Scientist: The site on this DUF1476 domain-containing protein from an unclassified Rhizobium is mostly helical, and it mixes tryptophan, tyrosine and methionine with acidic and basic side chains. How does an antibody Fv cover the greasy parts while satisfying the charges beside them?

The target is: MPPHTAALRREPADDVDNDNIRARRNALMAHWAAERLALSAWEIAAYAEMLHAVDHEEPGDADVLRQLKADFAERGVAIDERELESALRTCHKQALRETWCTD

The starting binder is: VH: QVQLQESGPGLVAPSQSLSITCTVSGFSRTFSLENWVRQPPGKGLEWLGMIRSSGRTTYNSALKSRLSISKDNSKSQVFLKMNSLHTDDTARYYCARYTLKNYFYWGQGTTVTVSS VL: DIVLTQSPASLSASVGETVTITCRASGNVDNDLAWYQQKQGKSPQLLVYYASKLADGVPSRFSGSGSGTQYSLKINSLQPDDFGSYYCQHNDDDRFTFGGGTKLEIK

In silico complex, binder last:
Amino acid sequence: MPPHTAALRREPADDVDNDNIRARRNALMAHWAAERLALSAWEIAAYAEMLHAVDHEEPGDADVLRQLKADFAERGVAIDERELESALRTCHKQALRETWCTD
Amino acid sequence: QVQLQESGPGLVAPSQSLSITCTVSGFSRTFSLENWVRQPPGKGLEWLGMIRSSGRTTYNSALKSRLSISKDNSKSQVFLKMNSLHTDDTARYYCARYTLKNYFYWGQGTTVTVSS
Amino acid sequence: DIVLTQSPASLSASVGETVTITCRASGNVDNDLAWYQQKQGKSPQLLVYYASKLADGVPSRFSGSGSGTQYSLKINSLQPDDFGSYYCQHNDDDRFTFGGGTKLEIK
Repeated sequence: MPPHTAALRREPADDVDNDNIRARRNALMAHWAAERLALSAWEIAAYAEMLHAVDHEEPGDADVLRQLKADFAERGVAIDERELESALRTCHKQALRETWCTD
Repeated sequence: QVQLQESGPGLVAPSQSLSITCTVSGFSRTFSLENWVRQPPGKGLEWLGMIRSSGRTTYNSALKSRLSISKDNSKSQVFLKMNSLHTDDTARYYCARYTLKNYFYWGQGTTVTVSS
Repeated sequence: DIVLTQSPASLSASVGETVTITCRASGNVDNDLAWYQQKQGKSPQLLVYYASKLADGVPSRFSGSGSGTQYSLKINSLQPDDFGSYYCQHNDDDRFTFGGGTKLEIK
């Protein structure tokens, strides 16, 4: 249902919708990270798949953030954890907008 | 530090199938892609295929019809299966990780001999 | 698909000599090229990545160079431990390929 009205709820964020939103968030985060890690196009797709698999390992975002921190360190790109957290929140907000936006 | 250990059958008859297991041990949190590479005696390295976190695979196009790569994340294992073996499939088989530094990290390899 | 052609296939040299091994790509690989050393009976070991970056622990007498379709591995002042086989490697998207190898033998 279009998220235009006062009757709009967070019901699109039930079990299936939450997983779809997180999959989109993780794809957006993979693109954000890829720019900074200089990943090629095929690597971005593989990275997004990996981030989503990591996200399913335990509740919350801790695994995803640890993965990103390790990968930035491995590639030799300086990043602080605060910046990763901020980027992930921004990607999550964008995934929510994209899920609820009518075309 | 991550370690890769291949385990295979040693000797296999022609026309049969080859199954090799790569066990990944040690701590690794970095992005990597699991690959299989083989080397016939006295010859060069031949890439066989890759498997992604999702389970999607990419194969050497010349061998694609005979290859299957799979994984069991709960056991940290990657599997190679090759059907319809020929004596030319005699080789040392390696599992190898492709890392964010854009190169392979290799296991020690396991030798498979295809012979009657 | 990108094909990597190494030359020479075999090379004999003496300790102390300088040798150069080449890897020609059938198309531009944009410096996405690695070199491995394989000693007899052992797994390949990384020497150079991204065409010219030395891997950790590799002696500075090894160097990689090149661009586009032409790449080289140079070994100055050959040591006894340098004899073995050398391979270049590239990935074109999600497909990986190796050169045919160069066997470096003691003269």

Colleague: None of these binders has been made or tested, so every structure and binding effect is a prediction. Binder residues carry HC or LC, for heavy or light chain, and unprefixed residues are the target's. Numbering is sequential along each chain. Each trial is compared with the parent, the best design so far.

Scientist: What happens to binding with LC D94→W?

Colleague: It is predicted to deteriorate sharply. The aspartate rests against W42, whereas the variant has no reliable pose. The much larger indole may not fit there.

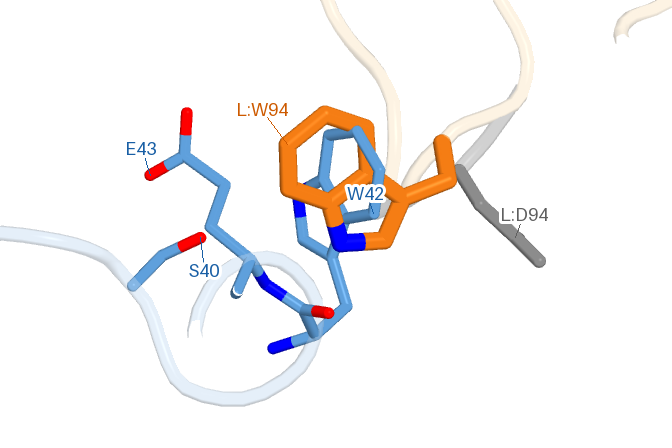
LC D94→W overlaid on the parent's pose near S40, W42 and E43, with the old side chain gray, the new one orange and target residues blue. Dashes in these pictures mark polar contacts in a single prediction; a bond that most other predictions lack is treated as absent in the text.

Scientist: Does HC F31→L do anything to binding?

Colleague: Yes, it greatly weakens predicted binding. The phenylalanine lies against A46, Y47 and M50 and makes a backbone hydrogen bond to D71. With leucine, no convincing complex emerges, suggesting that this patch needs a broad, flat ring.

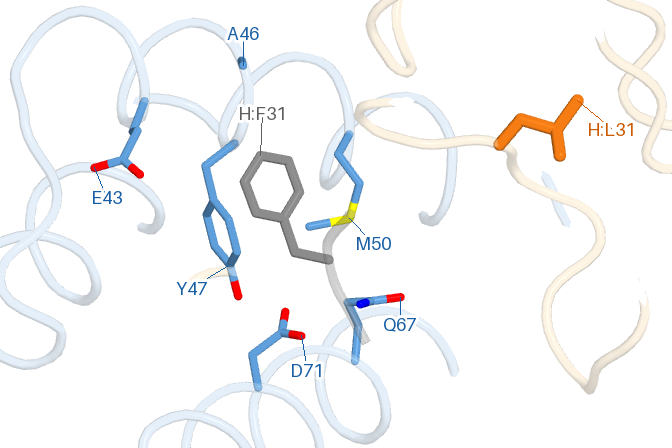
HC F31→L overlaid on the parent's pose, with A46, Y47, M50 and D71.

Scientist: What consequence do HC R29→I and HC S54→Y have together?

Colleague: Modelled binding becomes far weaker. HC R29 touches R66, Q67 and A70, despite sharing R66's charge, and has a backbone hydrogen bond to Q67. HC S54 hydrogen-bonds to E49. The variant cannot be placed confidently, and either swap could be responsible.

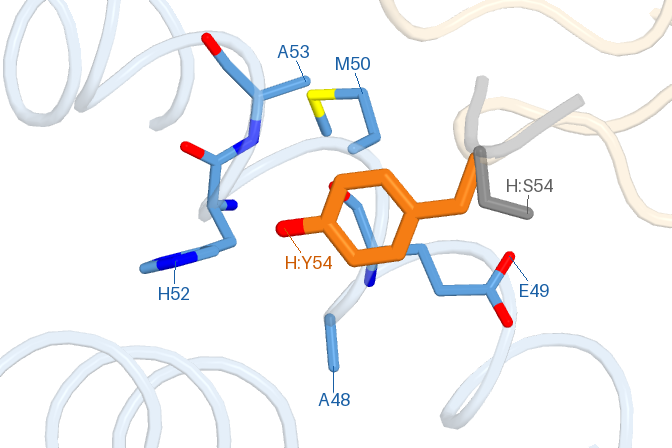
HC S54→Y overlaid on the parent's pose, with E49, M50 and A53.

Scientist: Does HC L100→F with LC D94→L tend to improve or spoil binding?

Colleague: It is expected to spoil it badly. HC L100 sits against D71 and E74 with a backbone hydrogen bond to R75, and LC D94 meets W42. No dependable pose remains. Crowding by the ring or loss of the carboxylate might explain that.

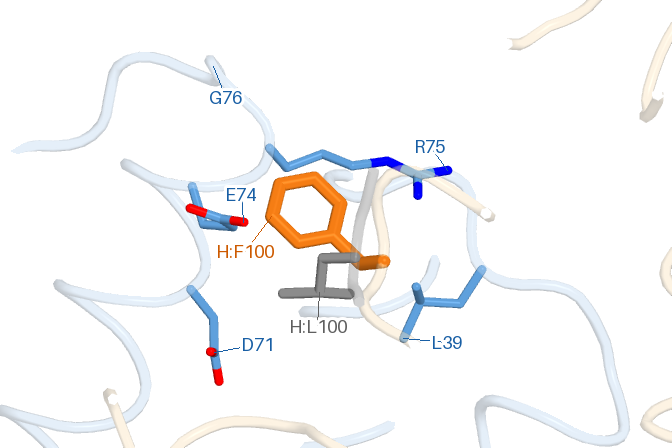
HC L100→F overlaid on the parent's pose, with D71, E74 and R75.

Scientist: What happens with HC R29→L and LC D93→E?

Colleague: Computed binding deteriorates severely. Leucine removes the like charge near R66, and glutamate lengthens a residue that touches W42 and makes a backbone hydrogen bond to it. The new arrangement is too uncertain to show which swap hurts.

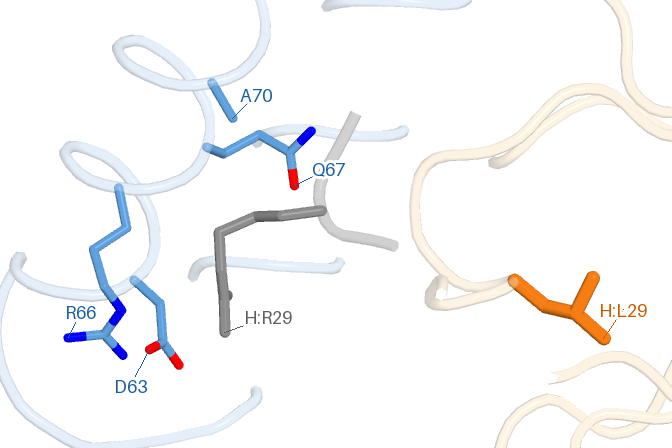
HC R29→L overlaid on the parent's pose, with R66, Q67 and A70.

Scientist: Does HC Y98→N do anything at all?

Colleague: Yes, predicted binding is much weaker, with no trustworthy pose. This CDR-H3 tyrosine only grazes E43, so its target contacts don't explain the loss.

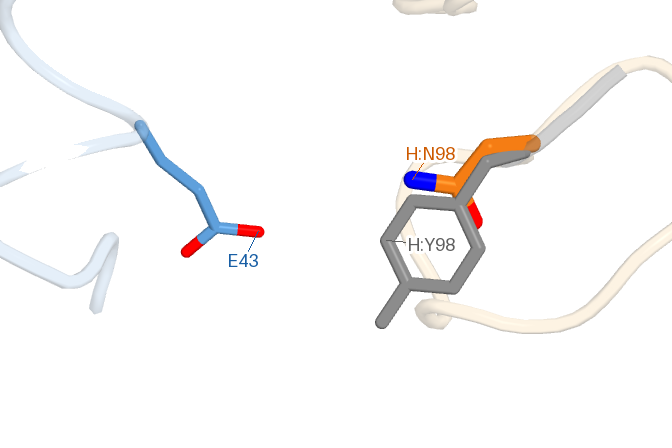
HC Y98→N overlaid on the parent's pose, beside E43.

Scientist: What consequence does LC D93→P have?

Colleague: Modelled binding becomes stronger, and this is the new parent. Proline stays against W42 but gives up the backbone hydrogen bond. LC N91 now meets W42 and HC T30 hydrogen-bonds to E74, while HC M50 and LC D94 leave W42 and HC R29 loses its packing against Q67. Proline plausibly stiffens CDR-L3 and offers the indole a nonpolar surface.

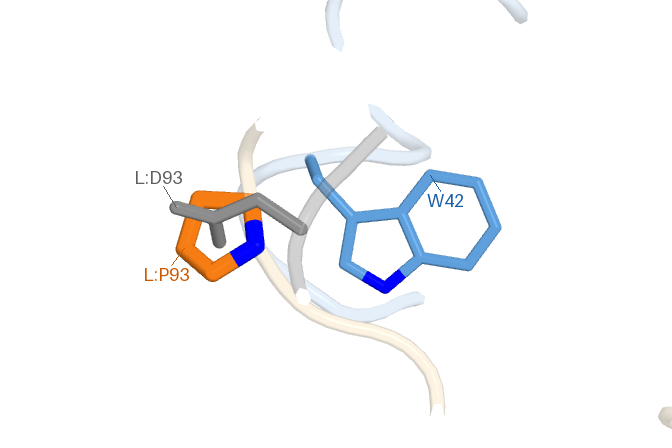
LC D93→P beside W42.

Scientist: Does HC F31→I tend to improve or spoil binding on that parent?

Colleague: It is predicted to spoil it severely. The ring covers A46, Y47 and M50, and the isoleucine variant finds no clear placement. As with leucine, hydrophobicity alone seems insufficient.

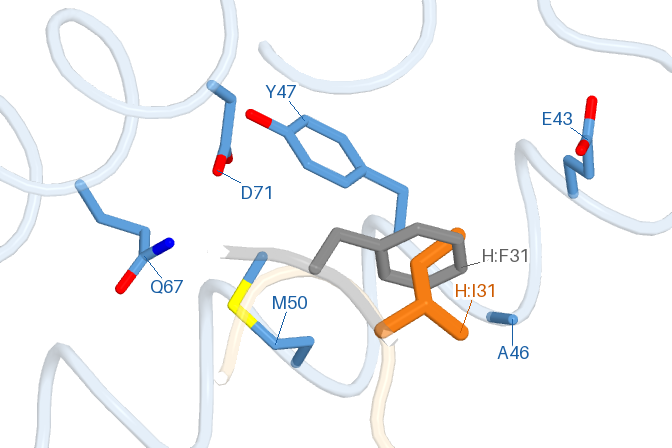
HC F31→I with A46, Y47, M50 and D71.

Scientist: What happens when the binder carries HC R29→Y and HC L33→Y?

Colleague: Binding is expected to deteriorate greatly. In the parent, HC R29 has its backbone hydrogen bond to Q67 and HC L33 leans on W42. The variant's pose is unresolved. Either ring might crowd CDR-H1.

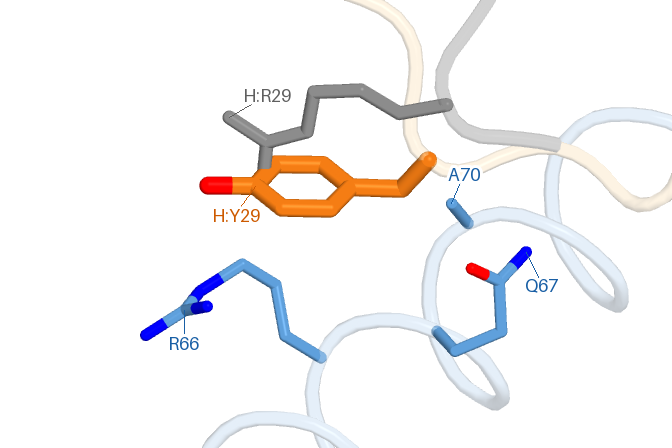
HC R29→Y with R66, Q67 and A70.

Scientist: Do HC S54→P and HC K101→I do anything to binding?

Colleague: Yes, they weaken computed binding a great deal. HC S54's hydrogen bond and packing with E49 give way to a proline that only brushes A53. HC K101 lies against E74, while isoleucine scarcely reaches E74 and R75. Both swaps take a polar partner from a glutamate, which may explain the loss.

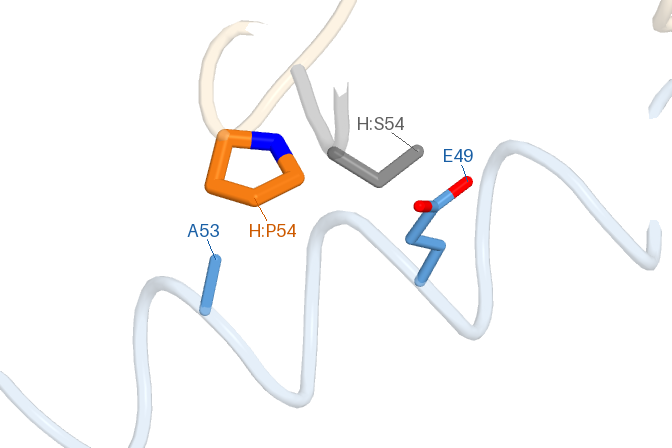
HC S54→P with E49 and A53.

Scientist: What is the consequence of HC Y98→M?

Colleague: Predicted binding becomes far weaker. In this parent the tyrosine rests on W42, and methionine yields no credible pose. Taken with the asparagine trial, that suggests a need for tyrosine's ring, its hydroxyl or both.

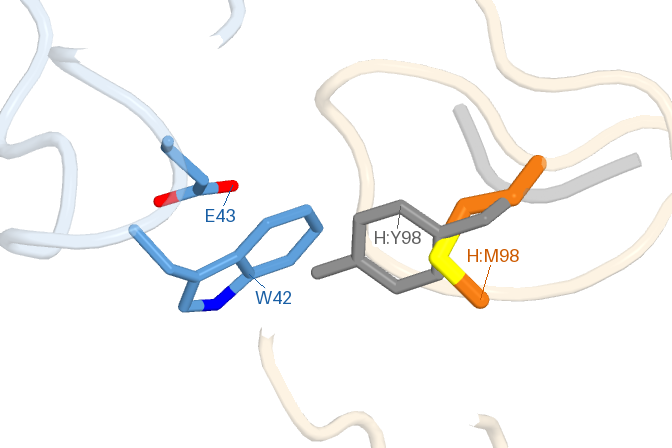
HC Y98→M with W42 and E43.

Scientist: Does HC F31→L improve or spoil binding now that LC P93 is present?

Colleague: It spoils modelled binding badly again. The ring over A46, Y47 and M50 is gone, and the pose becomes uncertain. The light-chain proline apparently cannot compensate.

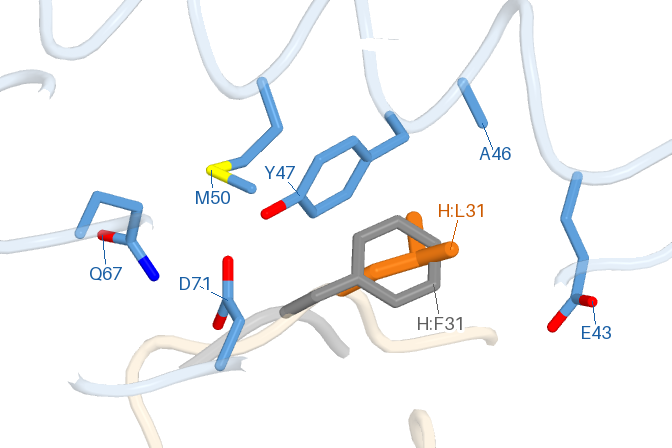
HC F31→L with A46, Y47, M50 and D71.

Scientist: What happens with LC P93→D and LC F96→T?

Colleague: Binding is predicted to deteriorate. Both parent residues press against W42, but aspartate hardly touches it and threonine makes no lasting target contact. HC N102 gains a hydrogen bond to E43, while HC K101 loses its packing against E74. Thinner nonpolar cover on W42 is a likely cause, though each swap's share is unknown.

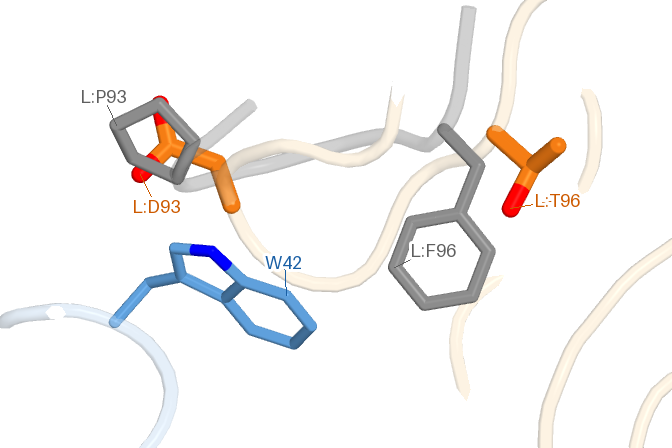
LC P93→D and LC F96→T beside W42.

Scientist: Do HC R29→K and HC T99→S do anything at all?

Colleague: Yes, they strengthen predicted binding, and both pass into the parent. Lysine keeps the backbone hydrogen bond to Q67 without arginine's close approach to the positive R66. Serine, like threonine, only skims E74. Elsewhere, HC L100 settles against R75, HC F104 meets W42, and LC D32 hydrogen-bonds to S40. Reduced repulsion or a resettled CDR-H3 could be the reason, but neither swap is isolated.

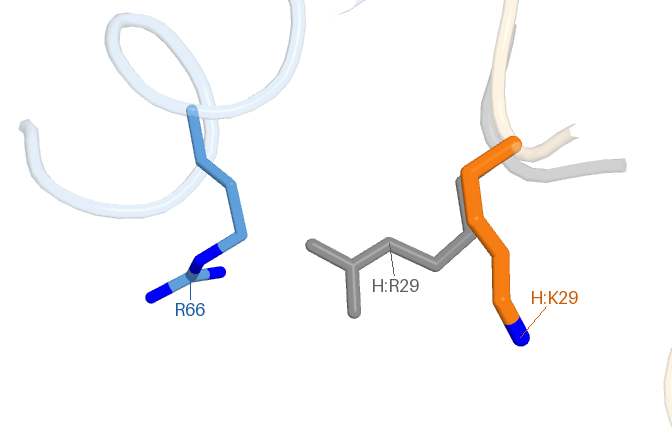
HC R29→K beside R66.

Scientist: What consequence does HC T30→R have?

Colleague: Computed binding is about unchanged, so the parent stays. Threonine nestles against A70, D71 and E74, whereas arginine forms a salt bridge with E74. The backbone hydrogen bonds of HC K29 to Q67 and HC F31 to D71 disappear, as does LC P93's contact with W42. Those losses seem to cancel the gain.

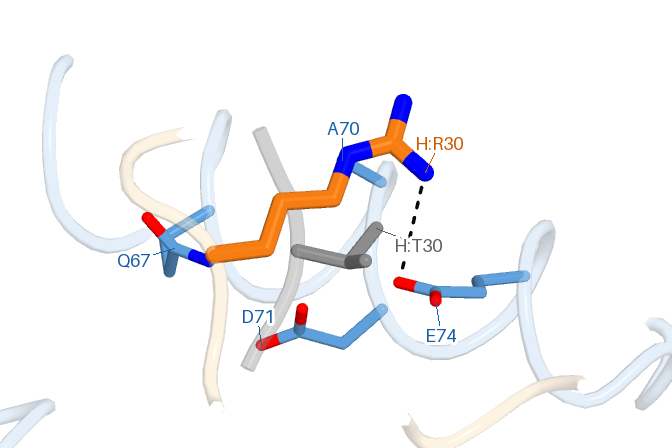
HC T30→R with Q67, A70, D71 and E74.

Scientist: Does HC Y98→F with LC F96→S tend to improve or spoil binding?

Colleague: It is expected to spoil it greatly. HC Y98 now touches W42 and hydrogen-bonds to E43, while phenylalanine merely rests against E43. LC position 96 has no stable target contact before or after. The binder shifts, parting HC S53 from M50 and HC F104 from W42, and breaking LC Y50's hydrogen bond to E43. The missing hydroxyl may matter, and LC F96 may support neighbouring loops.

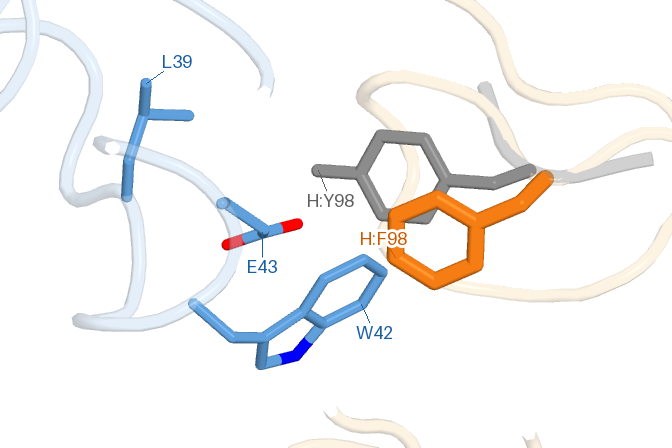
HC Y98→F with L39, W42 and E43.

Scientist: What happens when HC Y98→F comes with LC D32→E?

Colleague: Predicted binding deteriorates. Phenylalanine stays on W42 but loses both packing and hydrogen bonding with E43. At LC position 32, glutamate still lies against W42, but hydrogen-bonds to it in place of S40. LC F96 regains contact with W42. Both trials with HC Y98→F lose the bond to E43, which points to the hydroxyl, although each includes another swap.

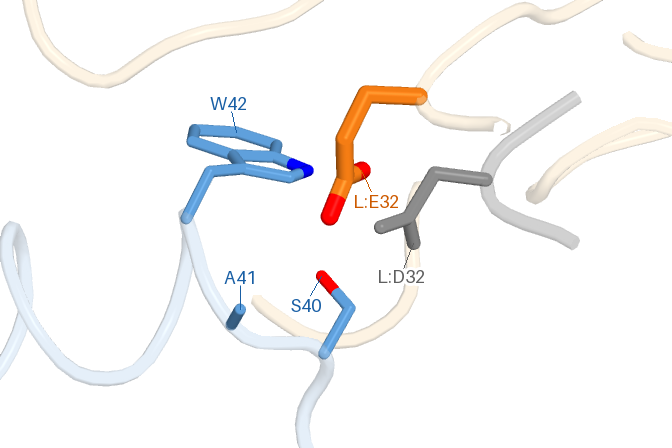
LC D32→E with S40, A41 and W42.

Scientist: Which design is best overall?

Colleague: The one carrying LC D93→P, HC R29→K and HC T99→S. It is predicted to bind far better than the start, with moderate confidence in the modelled interface.

Its sequence is: VH: QVQLQESGPGLVAPSQSLSITCTVSGFSKTFSLENWVRQPPGKGLEWLGMIRSSGRTTYNSALKSRLSISKDNSKSQVFLKMNSLHTDDTARYYCARYSLKNYFYWGQGTTVTVSS VL: DIVLTQSPASLSASVGETVTITCRASGNVDNDLAWYQQKQGKSPQLLVYYASKLADGVPSRFSGSGSGTQYSLKINSLQPDDFGSYYCQHNDPDRFTFGGGTKLEIK

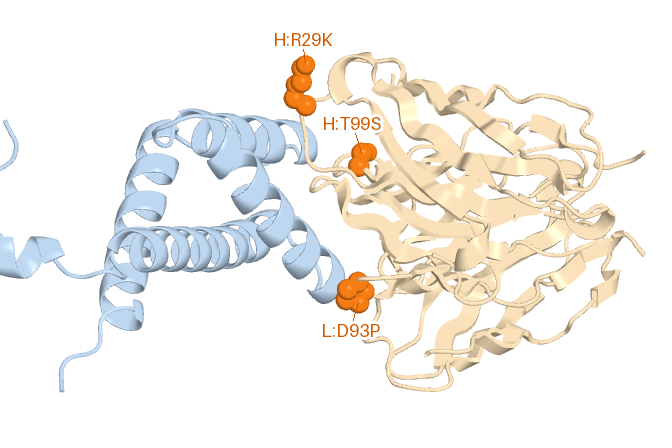
The whole final complex, with the target pale blue, the binder pale orange and the side chains that differ from the start as orange spheres.

Scientist: What does this target want from a binder?

Colleague: The predictions favor an aromatic ring at HC F31 over A46, Y47 and M50, and a largely nonpolar enclosure for W42 that includes LC P93, HC L33, HC Y103 and HC F104. Tyrosine suits HC position 98, apparently because it can both cover W42 and hydrogen-bond to E43.

Around that core they favor polar partners. HC R52 and HC R56 form salt bridges with E49, which also accepts a hydrogen bond from HC S54. LC Y50 bonds to E43 and R75, and LC D32 to S40. HC T30, HC L100 and HC K101 cover the stretch from A70 to R75. Near R66, the favored design has HC K29, though the evidence for it comes paired with HC S99.

They argue against aliphatic replacements for HC F31, replacing HC Y98, and tryptophan at LC position 94. Less certainly, since the swaps come in pairs, they disfavor hydrophobic residues at HC positions 29 and 54 and small polar ones at LC position 96. An added salt bridge appears to bring no net benefit when it costs existing hydrogen bonds and packing.